# Recognizing a charged surface on an HNH nuclease domain-containing protein

Charged side chains are comfortable in water, and a partner that covers them must make up for the hydration they lose. The target here, an HNH nuclease domain-containing protein, poses this problem with a site where lysines and arginines mingle with aspartates and small nonpolar patches. The binder is an antibody Fv. All structures and binding effects below are a model's predictions, presumably reasonable but not measured.

Target: MPKTEEWLDCGPEFPGHQASSLGRIKNPKGKILTPRPHNGALRVDIGKRAVMVHDVILKTFSGNPPNLNYRVKHLNEDRTDNREENLMWAQRKASK

Starting Fv: VH: QVQLVQSGAEVKKPGSSVKVSCKASGYTFSDLSYEWVRQAPGQGLEWMGIIYLSTDDTDYNQRFKGRVTITADESTSTAYMELSSLRSEDTAVYYCARDDREYGTRLALWGQGTLVTVSS VL: DIVMTQTPLSLSVTPGQPASISCRSSQSLLISGDDFALHWYLQKPGQSPQLLIYEASNRFSGVPDRFSGSGSGTDFTLKISRVEAEDVGVYYCMQTFQWPVTFGQGTKLEIK

Modelled complex:
């Protein structure tokens, strides 16, 4: 079955923006943002600051990370694939 | 391979407006952002604003207090910057710049600059 | 606005010797992880600015490896390991952390 794209409001951190289950972001005018490459991932500008697409998507669909030791994980290891189903909060491994 | 070619130098009187063009070649125009930076003679660089082509959103340096307008025409692959209510302190070289599609870096590729001289 | 402060404002260097330019921001430029919204440009005499270093430490395409960038938070450094005659010009740091984009005052590099 093809999956229907779901849009949710991103909340007060990203006012007027919506995020989709397929990894797109819409501004208050309803226009889709074009992301920029950033170290193998994707980045957009919201509220006059740069933010990572995967952060916006996962926060919108799953809420904030449990604590500061969590980062977004891409389940298929493709960091440009920001479908909600491909993202999860995962605890960072300690650096050695 | 990508080139930004700007319109020629202009001499303007105080109180008038100037519109500088920036034509992109060798590349698709869409999906990029274009920014404008100016440099007064013997001075540093001053950011003026940005246009995002996918949304037509713009953001401007508030130092210009609504005197700057940035637009784009996708059919001609050209970005424009218009500065109104010109003063002598607006005499500068005006640069357009865009992001690099491969690395995503802003202000990566620059036009040759356009000298605008404001004098009575 | 984020204030970018460069030191020194002028350098006179013997060819083949190293040079170092500092840039300090009025607030942290950390975007995420180890990524900083701090960039370095060279404006050669009579030319447009050209990007040298993006995101504090990454050399842009075609930039010789004698140029390197380092730093974090509010303090950043551009180094040239061996200055060549073609390196003459004005060096600027720039931040894209928040709008308006702002530049340092510039550092003029000359050959002795």
């Amino acid at each position: 079955m093809p999956k229907t794209e779901e849009w949710l409001d991103c909340g007060p951190e990203f006012p007027g923006h919506q995020a989709s289950s397929l990894g797109r972001i819409k501004n208050p005018k309803g226009k889709i943002l074009t992301p920029r490459p950033h170290n193998g991932a994707l980045r957009v500008d919201i509220g006059k600051r740069a933010v990572m697409v995967h952060d916006v998507i996962l926060k919108t669909f799953s809420g904030n990370p449990p604590n500061l030791n969590y980062r977004v994980k891409h389940l298929n290891e493709d960091r440009t694939d920001n479908r909600e189903e491909n993202l999860m909060w995962a605890q960072r491994k300690a650096s050695k | 391979q990508v080139q930004l070619v700007q319109s020629g130098a202009e001499v303007k009187k105080p109180g008038s407006s100037v519109k500088v063009s920036c034509k992109a070649s060798g590349y698709t125009f869409s999906d990029l952002s274009y920014e404008w930076v100016r440099q007064a003679p013997g001075q540093g660089l001053e950011w003026m604003g940005i246009i995002y082509l996918s949304t037509d959103d713009t953001d401007y340096n508030q130092r210009f207090k609504g005197r700057v307008t940035i637009t784009a025409d996708e059919s001609t692959s050209t970005a424009y910057m218009e500065l109104s209510s010109l003063r002598s302190e607006d005499t500068a070289v005006y640069y357009c710049a865009r992001d690099d599609r491969e690395y995503g870096t802003r202000l990566a590729l620059w036009g040759q600059g356009t000298l605008v001289t404001v004098s009575s | 606005d984020i204030v970018m402060t460069q030191t020194p404002l002028s350098l006179s260097v013997t060819p083949g010797q190293p040079a170092s330019i500092s840039c300090r921001s009025s607030q942290s430029l950390l975007i995420s992880g180890d990524d900083f919204a701090l960039h370095w440009y060279l404006q050669k005499p009579g030319q447009s600015p050209q990007l040298l270093i993006y995101e504090a430490s990454n050399r842009f395409s075609g930039v010789p490896d004698r140029f390197s960038g380092s730093g974090s938070g509010t303090d950043f450094t551009l180094k040239i390991s061996r200055v060549e005659a073609e390196d003459v010009g004005v060096y600027y740091c720039m931040q894209t952390f928040q709008w308006p984009v702002t530049f340092g005052q510039g550092t003029k590099l000359e050959i002795k």

Numbering is sequential along each chain, with no antibody scheme applied. Each mutant is compared with the parent, the best design up to that point.

## Heavy-chain CDR1 and light-chain CDR3

Heavy-chain Ser33Pro replaces a serine that hydrogen-bonds to target Arg36. After this substitution, the binder is predicted to bind far more loosely, and the parent stays. No reliable complex emerges. Proline restricts the backbone and lacks an amide hydrogen, so it may distort the loop.

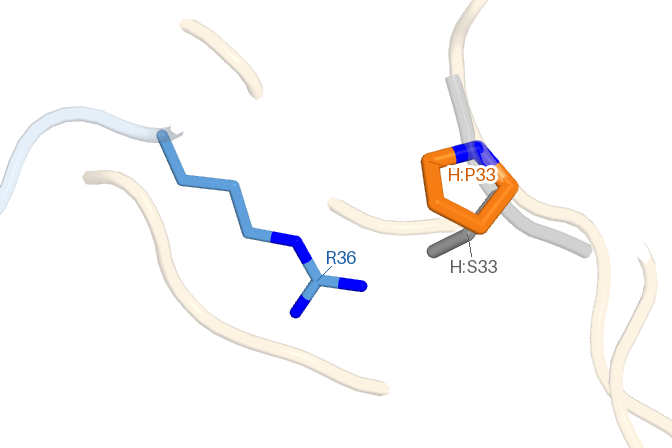
Heavy-chain Ser33Pro beside target Arg36, with the old side chain gray, the new one orange and the target blue. Each close-up shows one of several predicted models, with close polar atoms joined by dashes; only those that persist from model to model count as bonds in the text.

Light-chain Phe97Leu alters a residue that only grazes target Lys48, Arg49 and Ala50. This mutant is expected to bind better and becomes the parent. The leucine makes a main-chain hydrogen bond with the backbone of target Ala50, and light-chain Ile31 now rests against that alanine. The smaller side chain may let the two backbones approach.

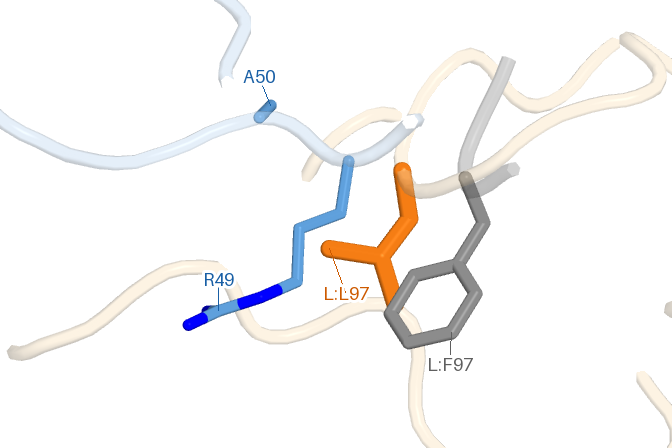
Light-chain Phe97Leu with target Arg49 and Ala50.

Heavy-chain Ser33Asn puts an amide in place of the hydroxyl at target Arg36. It is predicted to improve binding and is carried forward. The asparagine has no lasting contact with the target, so the contacts do not explain the gain, although the serine's hydrogen bond appears dispensable.

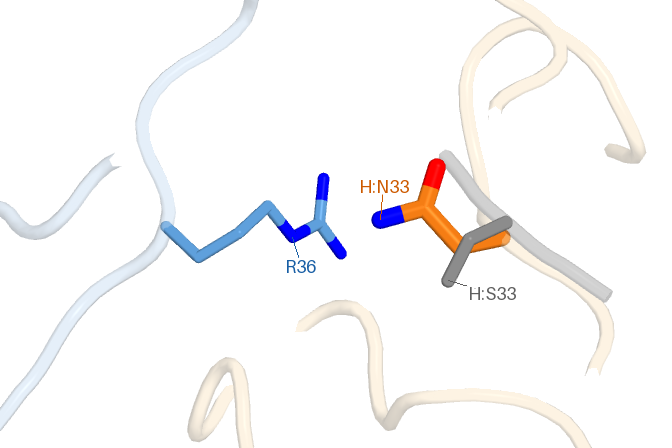
Heavy-chain Ser33Asn with target Arg36.

Light-chain Trp99Leu shrinks a residue that lies against target Asp45, Lys48 and Arg49 and pairs with the Lys48 backbone. Once it is introduced, the binder is expected to be neither tighter nor weaker, and the parent stands. Leucine keeps the backbone bond and the packing against Lys48, while heavy-chain Arg106 gains a salt bridge to target Asp45. These contacts may cover for the missing ring.

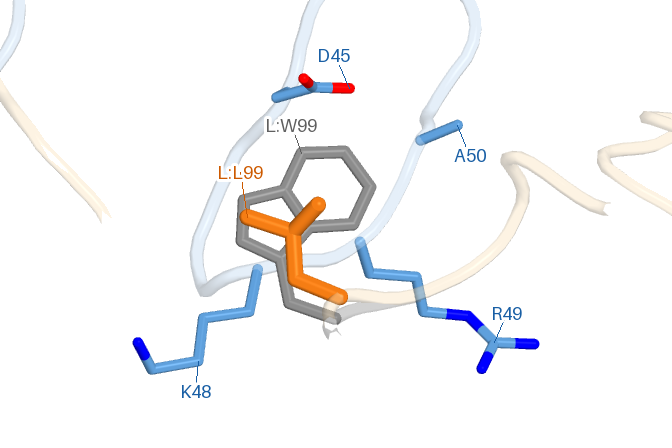
Light-chain Trp99Leu with target Asp45, Lys48, Arg49 and Ala50.

## The light-chain loops and heavy-chain CDR2

Light-chain Asp35Asn + Leu97Arg alters two loops. The aspartate touches target His38, hydrogen-bonds to Asn39 and forms a salt bridge with Arg79, while the leucine pairs with the target's Ala50 backbone. After these substitutions, the binder is predicted to bind far more loosely, and neither is kept. Its placement becomes uncertain. Removing an acid and adding a base plausibly suits this cationic surface poorly, but the two effects cannot be separated.

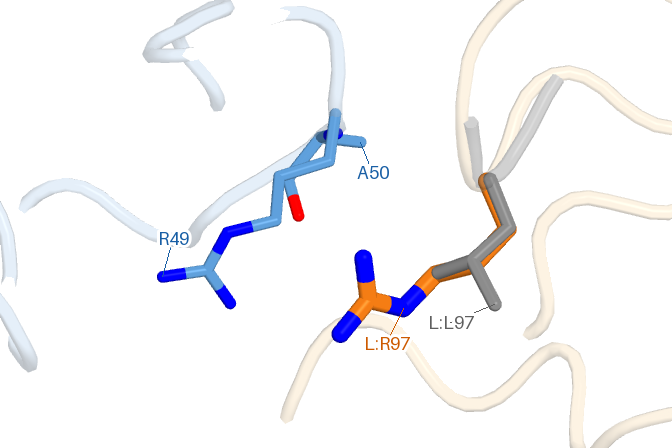
Light-chain Leu97Arg, overlaid on the parent's pose, with target Arg49 and Ala50.

Heavy-chain Thr55Leu + light-chain Trp99Leu replaces a threonine resting on target Lys31 and the tryptophan beside target Asp45, Lys48 and Arg49. The mutant is computed to bind far worse and is dropped. It has no well-defined binding geometry. Since light-chain Trp99Leu alone is predicted to be neutral, suspicion falls on heavy-chain Thr55Leu or on the combination. Leucine branches farther from the backbone than threonine and may fit poorly.

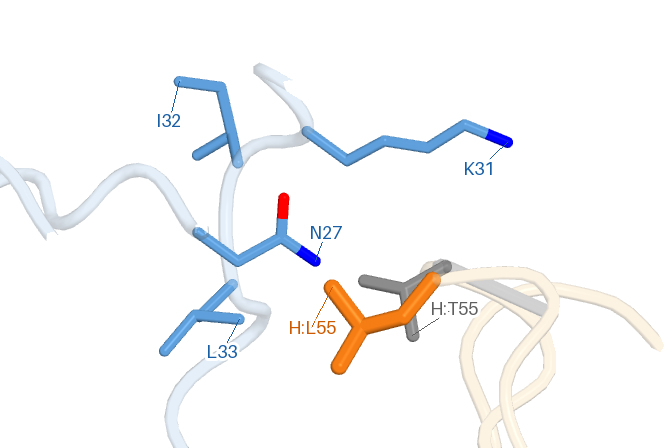
Heavy-chain Thr55Leu, overlaid on the parent's pose, with target Asn27, Lys31, Ile32 and Leu33.

Heavy-chain Tyr52Asp + light-chain Trp99Glu exchanges two aromatic residues that touch target Asp45, the tyrosine also through a hydrogen bond. The pair is predicted to impair binding severely, so the parent remains. No dependable contacts can be assigned. Two carboxylates near target Asp45 could repel it while giving up ring packing, which suggests that local charge matters even on a largely basic site.

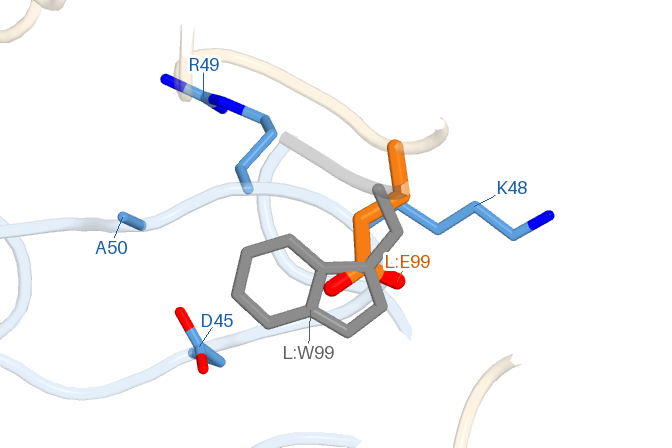
Light-chain Trp99Glu with target Asp45, Lys48, Arg49 and Ala50.

Light-chain Glu55Leu changes a CDR2 glutamate that lies against target His38 and hydrogen-bonds to it and to the Asn39 backbone. With leucine in place, the binder is expected to become much weaker, and glutamate stays. The complex cannot be placed with confidence. A hydrocarbon side chain probably leaves these polar target groups without a partner.

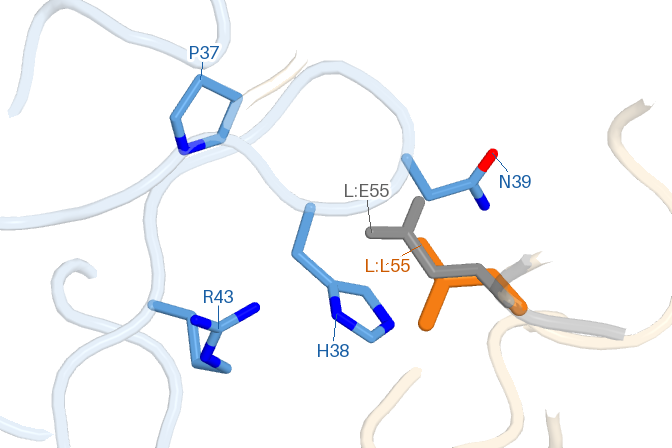
Light-chain Glu55Leu, overlaid on the parent's pose, with target Pro37, His38, Asn39 and Arg43.

## The CDR1 and CDR3 loops of both chains

Light-chain Ser32Gly removes a CDR1 hydroxyl from a residue hydrogen-bonded to Asp55 in a target helix. After this substitution, the binder is predicted to bind as before, and the parent is unchanged. Glycine merely brushes target Met52 and Asp55, while other light-chain residues gain packing against target Arg43 and Asn39. Those gains may offset the lost bond.

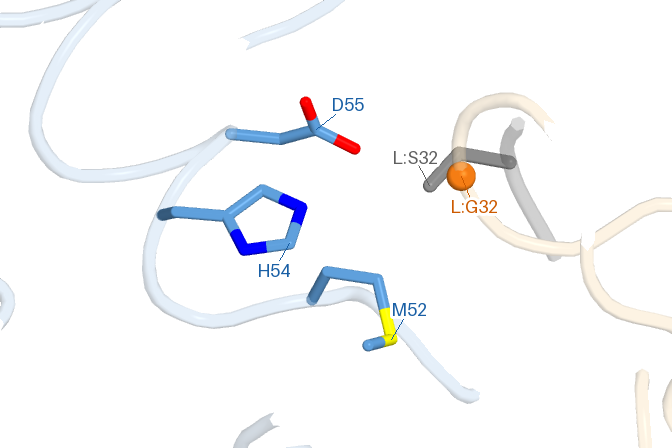
Light-chain Ser32Gly with target Met52, His54 and Asp55.

Heavy-chain Asp31Lys + light-chain Thr96Asp changes two residues with only glancing contacts, the first to target Thr34 and Arg36, the second to target Ala50. The mutant is expected to bind better and is the new parent. The lysine finds no steady partner, but the new CDR3 aspartate engages target Arg43 through a salt bridge and a backbone hydrogen bond. Heavy-chain Gly104 loses its bond to that arginine, and light-chain Asn58 gains one to target Asn39. The new ion pair is a plausible cause, although neither substitution is tested alone.

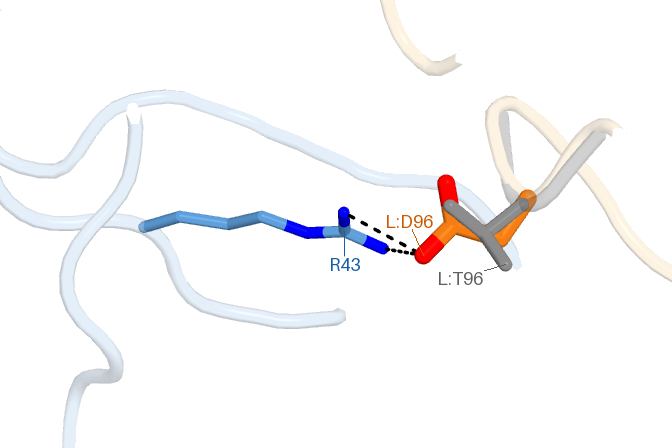
Light-chain Thr96Asp with target Arg43.

Heavy-chain Asp99Tyr + Tyr103Val, in CDR3, replaces an aspartate salt-bridged to target Arg36 and a tyrosine that skims target Pro37. The pair is predicted to weaken binding greatly and is set aside. No trustworthy arrangement results. Loss of the arginine's counter-charge could be responsible, as could a reshaped loop.

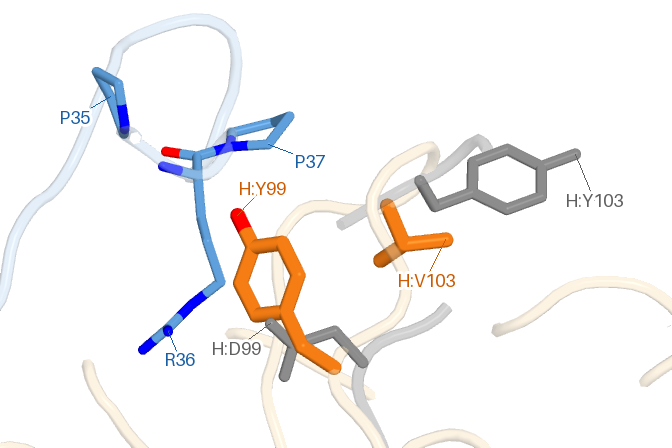
Heavy-chain Asp99Tyr + Tyr103Val, overlaid on the parent's pose, with target Pro35, Arg36 and Pro37.

Light-chain Ser32Val again changes the serine bonded to target Asp55. Once valine is introduced, the modelled binder becomes far weaker, and serine is retained. Valine presses against target Met52 and Asp55. Because glycine is tolerated, the missing hydrogen bond is an unlikely sole cause. More probably, a branched nonpolar group crowds the site or shields the carboxylate from water.

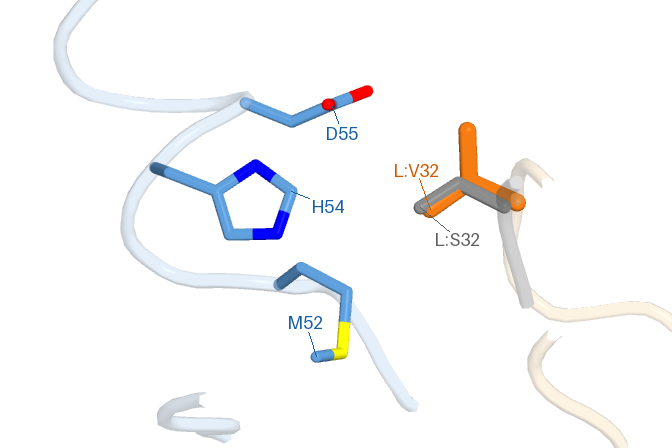
Light-chain Ser32Val with target Met52, His54 and Asp55.

## The CDR2 loops and their neighbours

Heavy-chain Asp56Ile alters a residue that only just reaches target Lys29. After this substitution, the binder is expected to bind more loosely, so the parent stays. Isoleucine makes no persistent contact, and heavy-chain Tyr52 loses its packing against target Asp45. The effect may be indirect, through loop shape or reduced negative charge.

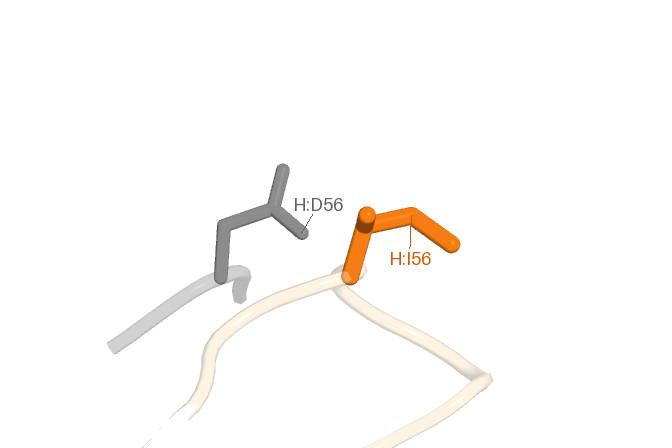
Heavy-chain Asp56Ile, with no target residue near enough to draw.

Light-chain Asn58Val + Leu97Ile replaces hydrogen-bond partners of target Asn39 and Ala50, respectively. The mutant is computed to bind worse and is not kept. Isoleucine preserves the backbone bond, whereas valine loses touch with the target. This hints at the missing asparagine, without excluding a cost from isoleucine.

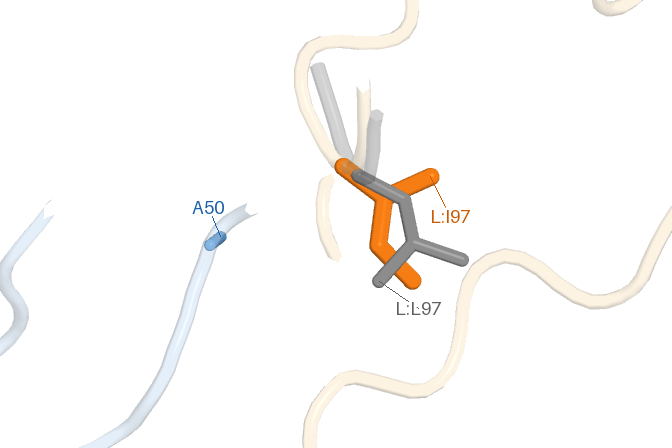
Light-chain Leu97Ile with target Ala50.

Heavy-chain Asn33Glu + Ser54Asp changes a CDR1 residue faintly touching target Arg36 and a CDR2 residue faintly touching target Ile32 and Thr34. The pair is predicted to improve binding and joins the parent. The glutamate forms a salt bridge with Arg36, and the aspartate sits against Thr34, hydrogen-bonding to its side chain and backbone. Heavy-chain Leu32 also meets target Thr34, and heavy-chain Arg106 pairs with target Asp45. Both acids appear to find complementary partners, so neither can take sole credit.

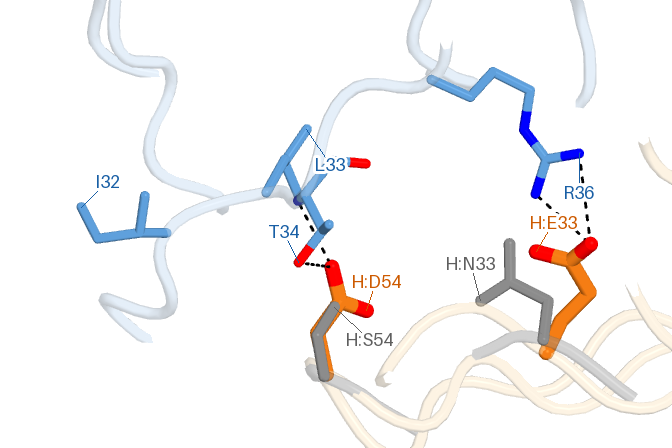
Heavy-chain Asn33Glu + Ser54Asp with target Ile32, Leu33, Thr34 and Arg36.

Light-chain Trp99Tyr exchanges the CDR3 ring lying against target Asp45 and Lys48. With tyrosine in place, the binder is predicted to be neither tighter nor weaker, and tryptophan stays. Tyrosine keeps the packing and backbone bond to Lys48 and hydrogen-bonds to Asp45, but heavy-chain Tyr52 loses its packing there. Gains and losses may cancel.

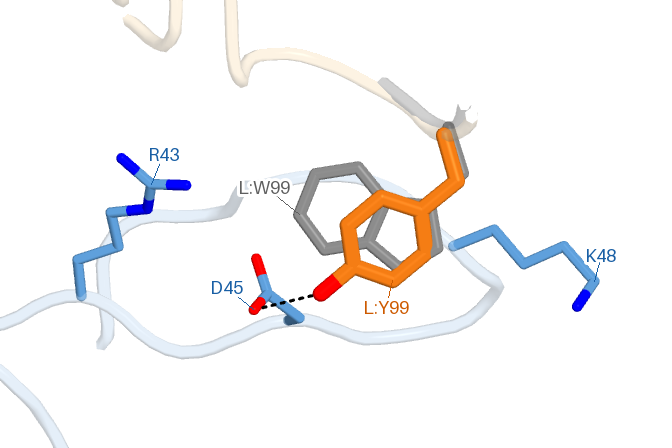
Light-chain Trp99Tyr with target Arg43, Asp45 and Lys48.

Heavy-chain Thr55Ile changes a threonine that, in this parent, lightly touches target Asn27, Lys29, Lys31 and Leu33. After this substitution, the binder is expected to bind as before, and the parent is kept. Isoleucine settles against target Lys31 and Leu33. Heavy-chain Asp56 gains a salt bridge to target Lys31 as heavy-chain Asp57 loses one to target Lys29. Unlike leucine, isoleucine shares threonine's beta-branched shape, which may explain why it is tolerated.

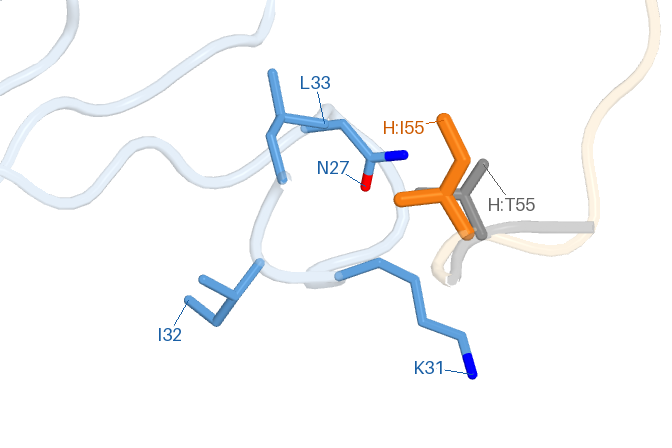
Heavy-chain Thr55Ile with target Asn27, Lys31, Ile32 and Leu33.

## The whole interface

The best design differs from the start by heavy-chain Asp31Lys + Ser33Glu + Ser54Asp and light-chain Thr96Asp + Phe97Leu. It is predicted to bind far better than the starting Fv, through a confidently modelled interface.

Final Fv: VH: QVQLVQSGAEVKKPGSSVKVSCKASGYTFSKLEYEWVRQAPGQGLEWMGIIYLDTDDTDYNQRFKGRVTITADESTSTAYMELSSLRSEDTAVYYCARDDREYGTRLALWGQGTLVTVSS VL: DIVMTQTPLSLSVTPGQPASISCRSSQSLLISGDDFALHWYLQKPGQSPQLLIYEASNRFSGVPDRFSGSGSGTDFTLKISRVEAEDVGVYYCMQDLQWPVTFGQGTKLEIK

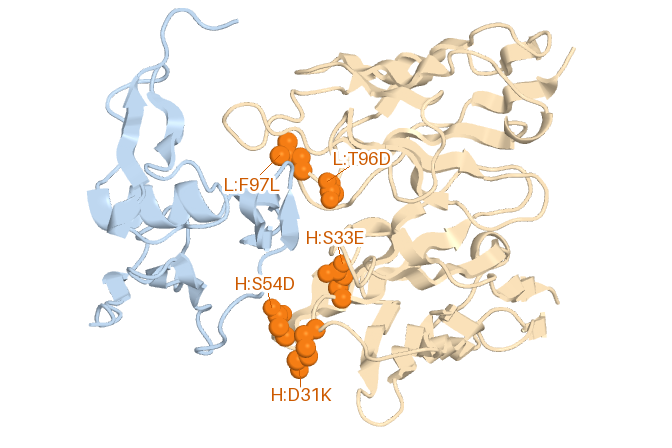
The final complex, with the target pale blue, the binder pale orange and side chains that differ from the start as orange spheres.

The predictions favor acids placed against specific partners: heavy-chain Glu33 at target Arg36, heavy-chain Asp54 at target Thr34, light-chain Asp96 at target Arg43, and light-chain Glu55 at target His38 and Asn39. They also favor retaining heavy-chain Tyr52, Asp56 and Asp99 and light-chain Asp35 and Asn58. Apart from light-chain Glu55 and heavy-chain Asp56, these preferences rest on paired substitutions.

Light-chain CDR3 supplies backbone pairing with target Lys48 and Ala50, with leucine preferred over phenylalanine at position 97 and tryptophan, tyrosine or leucine accepted at 99. Light-chain position 32 is best kept small, and heavy-chain position 55 appears to suit beta-branched residues. The predictions disfavor proline at heavy-chain position 33, nonpolar replacements for the polar groups facing target His38 and Asn39, and a pair of acids in place of the rings flanking target Asp45.